Target: enamine deaminase RidA, from Actinomycetes.

Target sequence: MSITKAGRVTAPGAPGIHLASAHGGLASACLTAPDKSLDVEGQSRQILETIDDLLAEVGGDPRQIVMAQVWLLSIDDAEDFARAWNDWLGDRPVPALSVVQASAASRSSQVEIRAYAATLR

Starting binder, a nanobody and the first parent sequence: DVQLVESGGGLVQPGGSLRLSCAYSGSTDSVRAVDWYRQAPGKERELVAGILFFRYLEADSTNYADSVKGRFTISRDSAKNTVYLQMNSLKPEDTAVYYCNARSIVRGRIYNYWGQGTQVTVSS

The gains, losses and null results below, like the structures behind them, are all computed estimates, not measurements.

## Step 1: Leu57Ile with Arg107Ser

Which direction does the affinity for the target move when the binder takes Leu57Ile in CDR2 and Arg107Ser in CDR3?

Result: Nowhere, by prediction; it stays about where it was, and the parent sequence is kept. Ile57 still packs on the target's Pro34, as Leu57 does. Arg107 has two links: its side chain hydrogen-bonds to the backbone of the target's Asp87, and its own backbone hydrogen-bonds to the target's Arg63. Ser107 keeps only the second. The lost bond may be worth little, though the paired swap could be masking a cost.

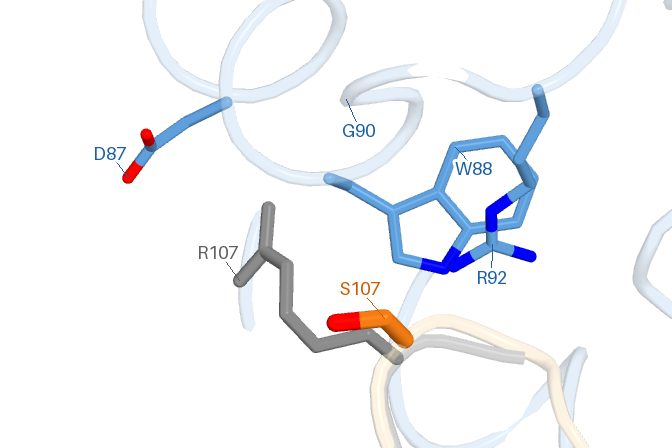
Close-up of Arg107Ser, with the old side chain in gray, the new one in orange and the target's Asp87, Trp88, Gly90 and Arg92 in blue. Only one of the repeated predictions is pictured each time, with dashes for its possible hydrogen bonds; the text follows the consensus of the predictions, so the two can differ.

## Step 2: Leu52Phe with Tyr56Ser

I would like to ask, if you don't mind, whether Leu52Phe and Tyr56Ser, both in CDR2, are bad news for the binding of the binder.

Result: No, the prediction is good news: a plain improvement. Both swaps carry forward into a new parent sequence. Leu52 touches only the target's Glu57, while Phe52 also reaches its Asp53 and Ala56. Ser56 gives up Tyr56's packing on Pro34 and Glu49 but keeps contact with Gln46 and a hydrogen bond to Glu49. Elsewhere, the binder's Arg103 loses its salt bridge with the target's Glu57. The larger ring at 52 may help by covering more surface, but the two swaps are not tested apart.

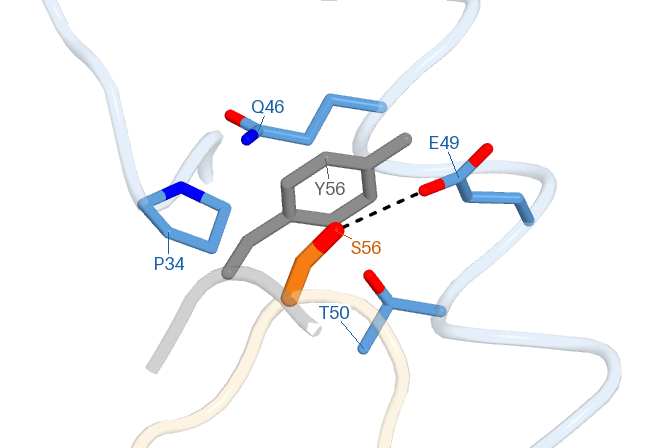
Close-up of Tyr56Ser, with the target's Pro34, Gln46, Glu49 and Thr50.

## Step 3: Arg55Asn

Which direction does binding move with Arg55Asn, in CDR2?

Result: Downward, the model expects, by a plain margin; the parent sequence stays. Arg55 packs on the target's Glu49, hydrogen-bonds to that residue's backbone and forms a salt bridge with Asp53. Asn55 still packs on Glu49 and hydrogen-bonds to it, and the binder's backbone keeps its hydrogen bond to Asp53. The salt bridge is gone. Asn carries no charge, which probably matters beside two acids.

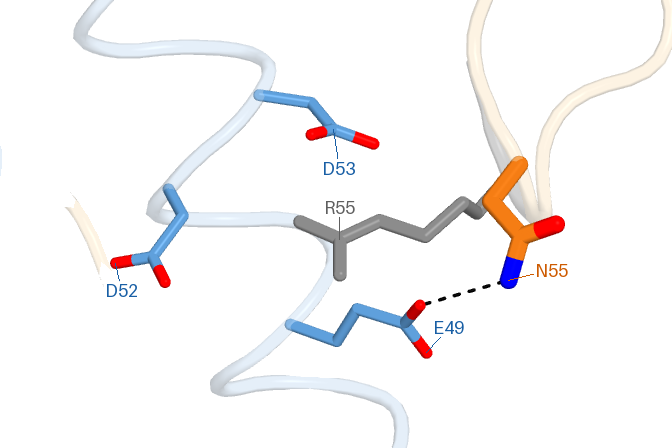
Close-up of Arg55Asn, with the target's Glu49, Asp52 and Asp53.

## Step 4: Phe52Gln

For the Phe52Gln variant, in CDR2, indicate the direction of any change in binding to the target.

Result: Downward: predicted binding deteriorates plainly, and the swap is dropped. Phe52 packs on the target's Asp53, Ala56 and Glu57. Gln52 keeps only Glu57, adding a hydrogen bond to it. The binder's Arg55 and Arg103 gain salt bridges with Glu49 and Glu57, yet the ranking still falls. A likely reason is that a polar chain replaces the aromatic ring's broader nonpolar contact.

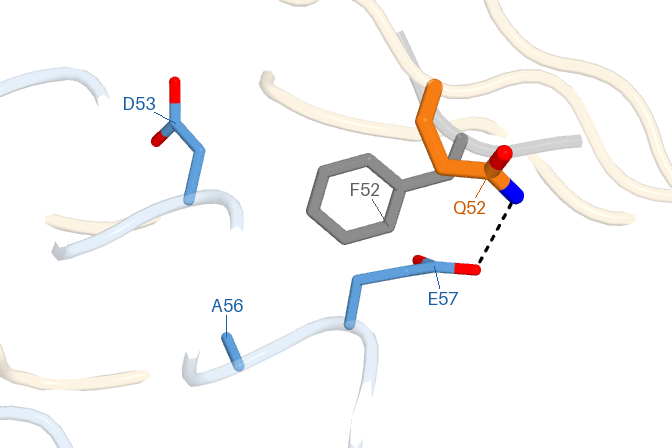
Close-up of Phe52Gln, with the target's Asp53, Ala56 and Glu57.

## Step 5: Ser56Lys

Gain, loss or no change from Ser56Lys, in CDR2?

Result: Loss, a plain one by prediction; Ser56 remains. Lys56 still packs on the target's Gln46, and it turns Ser56's hydrogen bond to Glu49 into a salt bridge. At the same time the binder's Arg55 stops packing on Glu49. The new positive charge perhaps competes with Arg55 for the same acid, so an added salt bridge need not be a net gain.

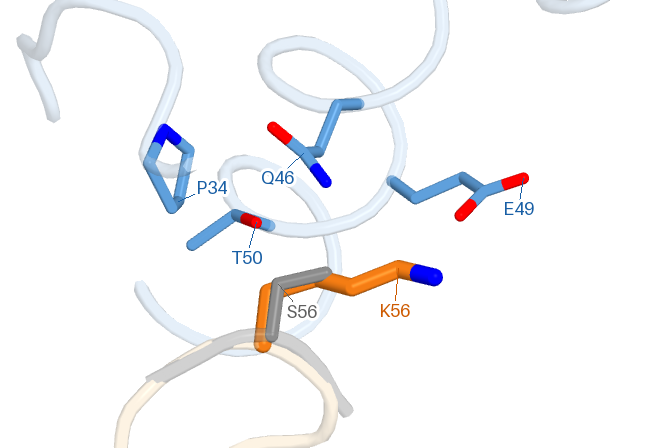
Close-up of Ser56Lys, with the target's Pro34, Gln46, Glu49 and Thr50.

## Step 6: Arg109Pro

Which direction does the affinity for the target move with Arg109Pro, in CDR3?

Result: Downward, and the predicted drop is large; Arg109 stays. Arg109 packs on the target's Arg63 even though the two like charges sit close together. Pro109 cannot be placed reliably, so the contacts do not explain the fall. Pro does lack Arg's long side chain and stiffens the backbone, and either could plausibly hurt.

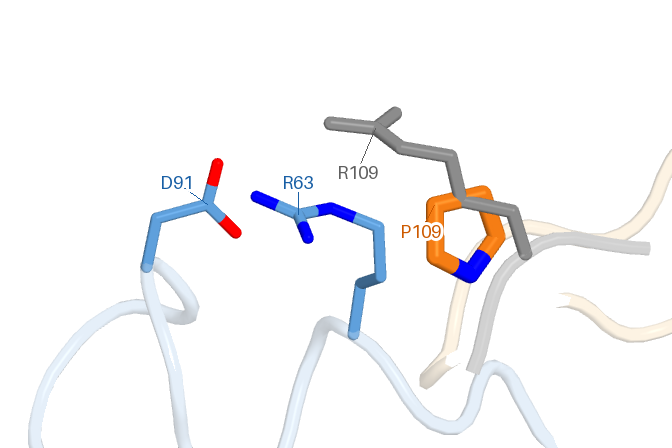
Close-up of Arg109Pro, with the target's Arg63 and Asp91.

## Step 7: Phe52Tyr

I would like to ask, if you don't mind, whether Phe52Tyr, in CDR2, is bad news for the binding of the binder.

Result: Yes, it is predicted to be very bad news, and Phe52 is kept. The ring remains, but Tyr52 packs only on the target's Glu57, losing Asp53 and Ala56. Nearby, the binder's Ser56 trades its hydrogen bond to Glu49 for packing on Pro34. The added hydroxyl makes the ring more polar, which may suit this spot poorly, though so large a fall is more than these contacts explain.

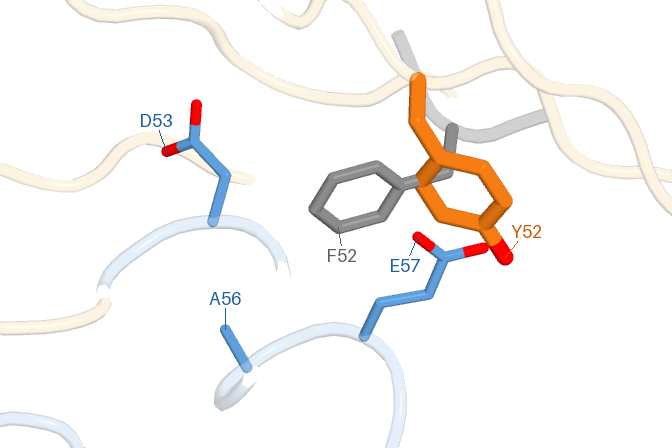
Close-up of Phe52Tyr, with the target's Asp53, Ala56 and Glu57.

## Step 8: Arg55Tyr with Leu57Glu

Which direction does binding move with Arg55Tyr and Leu57Glu, both in CDR2?

Result: Downward, by a large predicted margin; neither swap is kept. Tyr55 packs on the target's Pro34 and has none of Arg55's links to Glu49 and Asp53. Glu57 finds no lasting contact, whereas Leu57 packs on the target's Leu19 and Thr50. The whole binder also shifts in the model. Removing a positive charge and adding a negative one near an acidic surface is probably unfavorable, but the pair cannot be split.

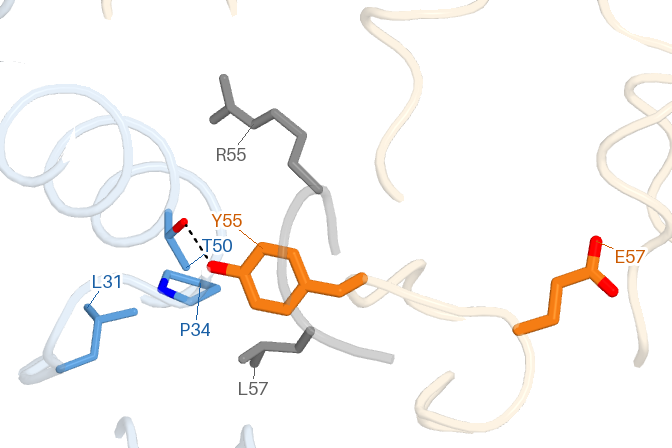
Close-up of Arg55Tyr and Leu57Glu, the old binder laid onto the new pose, with the target's Leu31, Pro34 and Thr50.

## Step 9: Leu57Lys

For the Leu57Lys variant, in CDR2, indicate the direction of any change in binding to the target.

Result: Downward: binding deteriorates strongly in the prediction, and Leu57 stays. Leu57 packs on the target's Leu19 and Thr50. The model does not settle on a position for Lys57, so its contacts are unknown. A charged side chain is probably a poor replacement for a nonpolar one beside Leu19.

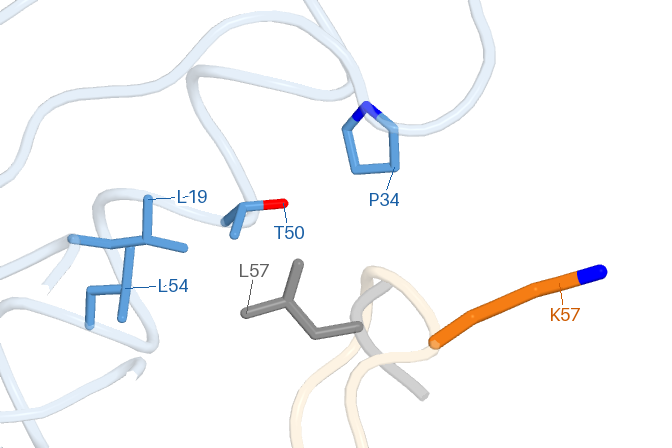
Close-up of Leu57Lys, the variant laid onto the earlier design's pose, with the target's Leu19, Pro34, Thr50 and Leu54.

## Step 10: Arg32Gly

Gain, loss or no change from Arg32Gly, in CDR1?

Result: Loss, and a large one by prediction; Arg32 is retained. Arg32 packs on the target's Asp53, while Gly32 has no side chain and makes no steady contact. The binder's Arg55 gains a salt bridge with Glu49, but its Phe52 loses Ala56. The likeliest cost is a positive side chain missing from beside an acid.

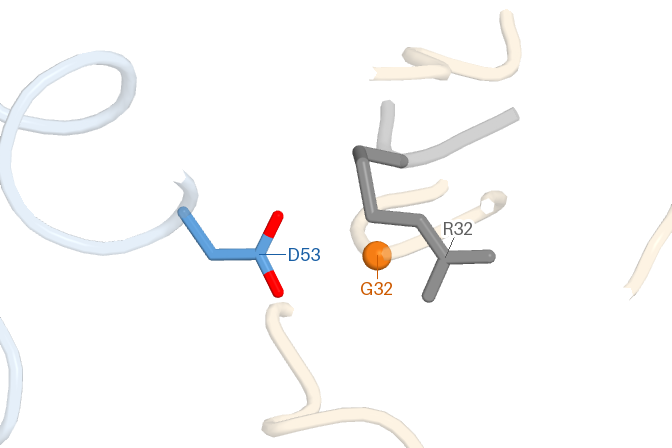
Close-up of Arg32Gly, with the target's Asp53.

## Step 11: Thr28Ser with Phe52Gly

Which direction does the affinity for the target move with Thr28Ser in CDR1 and Phe52Gly in CDR2?

Result: Downward, with a large predicted loss; both swaps are dropped. Thr28 has no steady contact to lose, whereas Phe52 packs on the target's Asp53, Ala56 and Glu57. Neither new residue is placed with confidence. Losing the ring at 52 is the more plausible cause, but the step does not isolate it.

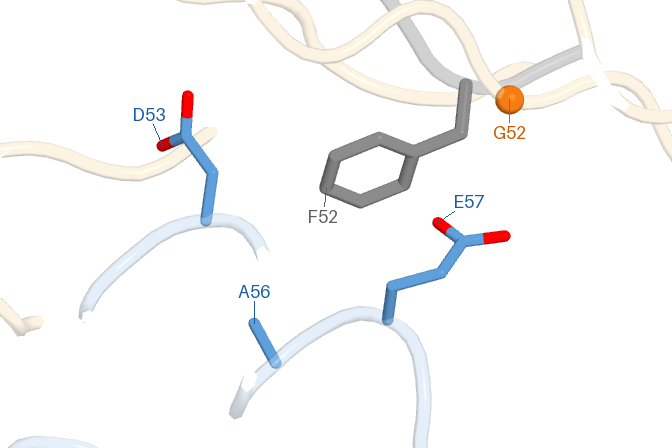
Close-up of Phe52Gly, with the target's Asp53, Ala56 and Glu57.

## Step 12: Phe54Leu

I would like to ask, if you don't mind, whether Phe54Leu, in CDR2, is bad news for the binding of the binder.

Result: Yes, bad news on a large scale, according to the prediction; Phe54 stays. Phe54 packs on the target's Asp53, Leu54 and Glu57, and Leu54 in the binder keeps only the target's Leu54. The neighboring Arg55 loses its salt bridge and backbone hydrogen bond to Asp53. The smaller side chain covers less, and the disturbance to Arg55 may add to the cost.

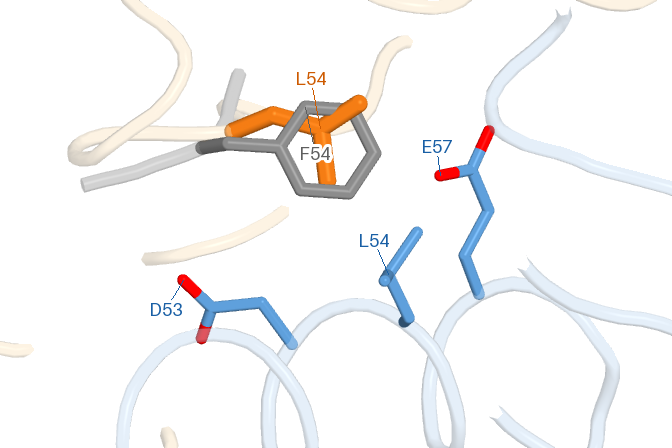
Close-up of Phe54Leu, with the target's Asp53, Leu54 and Glu57.

## Step 13: Ser56Phe

Which direction does binding move with Ser56Phe, in CDR2?

Result: Upward, by a plain predicted margin; Phe56 joins the parent sequence. Ser56 packs on the target's Gln46 and hydrogen-bonds to Glu49. Phe56 gives up that bond but packs on both residues. The binder's Arg55 now forms a salt bridge with Glu49, and its Arg107 hydrogen-bonds to the backbone of Asp87. A large uncharged ring probably adds contact without competing with Arg55 for the acid.

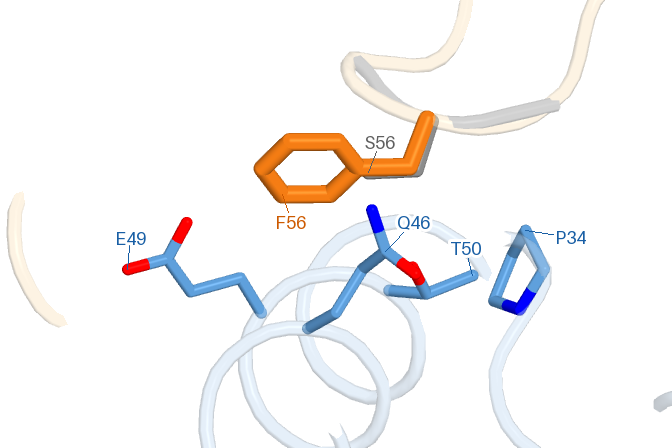
Close-up of Ser56Phe, with the target's Pro34, Gln46, Glu49 and Thr50.

## Step 14: Leu57Val with Gly108Asp

For the variant with Leu57Val in CDR2 and Gly108Asp in CDR3, indicate the direction of any change in binding to the target.

Result: Downward: binding is predicted to deteriorate greatly, and neither swap is kept. Leu57 packs on the target's Thr50. Gly108 has only light contact with a mixed surface that includes Asp52, Asp61, Arg63 and Arg92. Neither new side chain has a trustworthy position, so the contacts explain little. Asp108 may meet repulsion from the nearby acids, but the fall cannot be assigned to either swap.

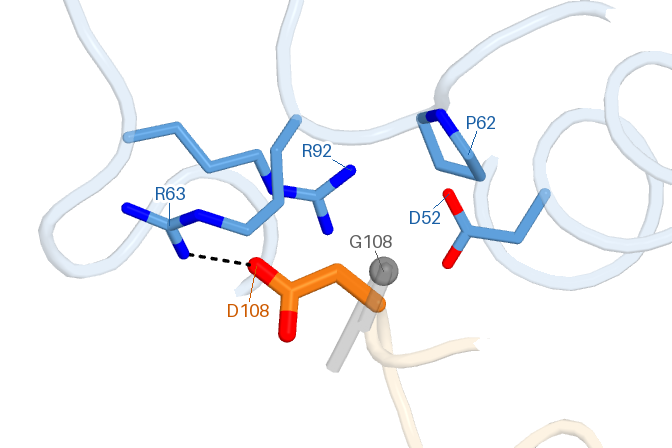
Close-up of Gly108Asp, with the target's Asp52, Pro62, Arg63 and Arg92.

## Step 15: Phe54Pro

Gain, loss or no change from Phe54Pro, in CDR2?

Result: Gain, a plain one by prediction; Pro54 enters the parent sequence. Pro54 packs on the target's Asp53 but no longer on its Leu54, which the binder's Phe52 now covers. Arg32 gains a salt bridge with Glu49, and Arg103 gains one with Glu57, while Arg55 loses its salt bridge with Asp53. Pro's rigidity may favor this arrangement, though that remains a guess.

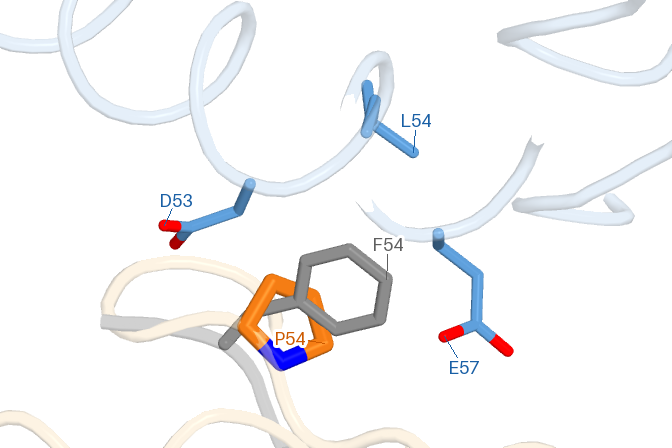
Close-up of Phe54Pro, with the target's Asp53, Leu54 and Glu57.

## Step 16: Arg55Asn

Which direction does the affinity for the target move with Arg55Asn, now tried in the newer parent sequence?

Result: Downward, again by a plain predicted margin; Arg55 stays. Arg55 here packs on the target's Glu49 and forms a salt bridge with it. Asn55 keeps the packing and offers a hydrogen bond instead, and the backbone bond to Asp53 survives. As in step 3, the missing positive charge is the likely cost.

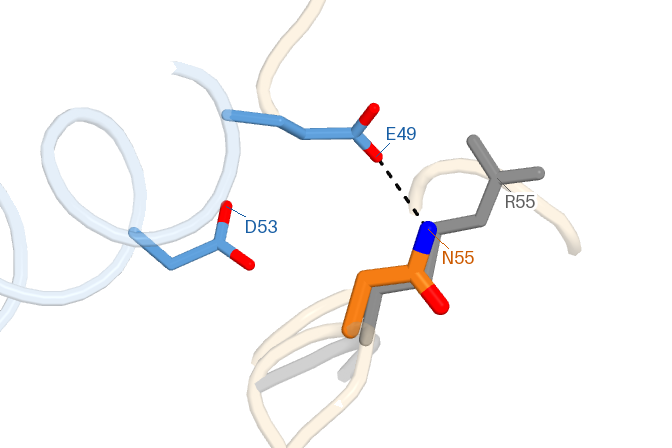
Close-up of Arg55Asn, with the target's Glu49 and Asp53.

## After the last step

Which design ranks best overall? It is the parent sequence from step 15, carrying Leu52Phe, Phe54Pro and Tyr56Phe relative to the start. It is predicted to bind far better than the starting binder.

Final binder: DVQLVESGGGLVQPGGSLRLSCAYSGSTDSVRAVDWYRQAPGKERELVAGIFFPRFLEADSTNYADSVKGRFTISRDSAKNTVYLQMNSLKPEDTAVYYCNARSIVRGRIYNYWGQGTQVTVSS

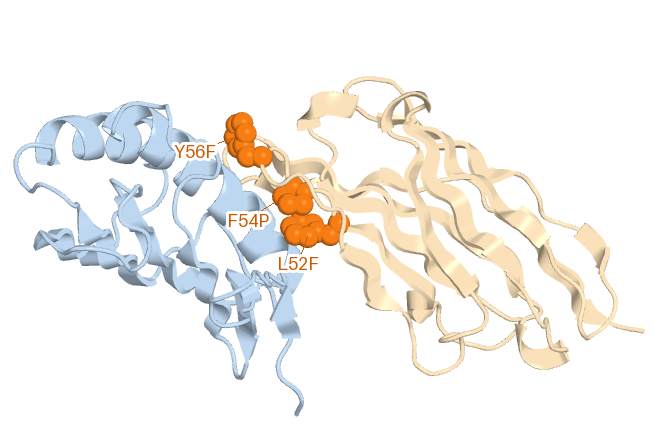
The whole final complex, with the target in pale blue, the binder in pale orange and the side chains that differ from the start as orange spheres.

## What does this target want from a binder?

The predictions favor positive charge facing the target's acids, Glu49, Asp53 and Glu57. Arg55 is the best supported, since Asn fails there twice, and Arg32 should not be cut back to Gly. Arg103 pairs with Glu57 in the final model but is never varied.

Position 52 favors Phe: Gln and Tyr both rank lower, and Gly does too, alongside a second swap. Position 56 favors Phe over Ser, and Ser over Lys. At position 54, Pro beats Phe and Leu falls below it, though the two were tried in different parent sequences.

Position 57 favors a nonpolar side chain. Lys is strongly disfavored, Glu fails in a pair, and Ile is neutral in another. Val falls in a pair too, so shape may also matter.

In CDR3, Ile105 and Ile110 supply nonpolar packing but are untested. Pro is best avoided at 109, and Asp at 108 is doubtful.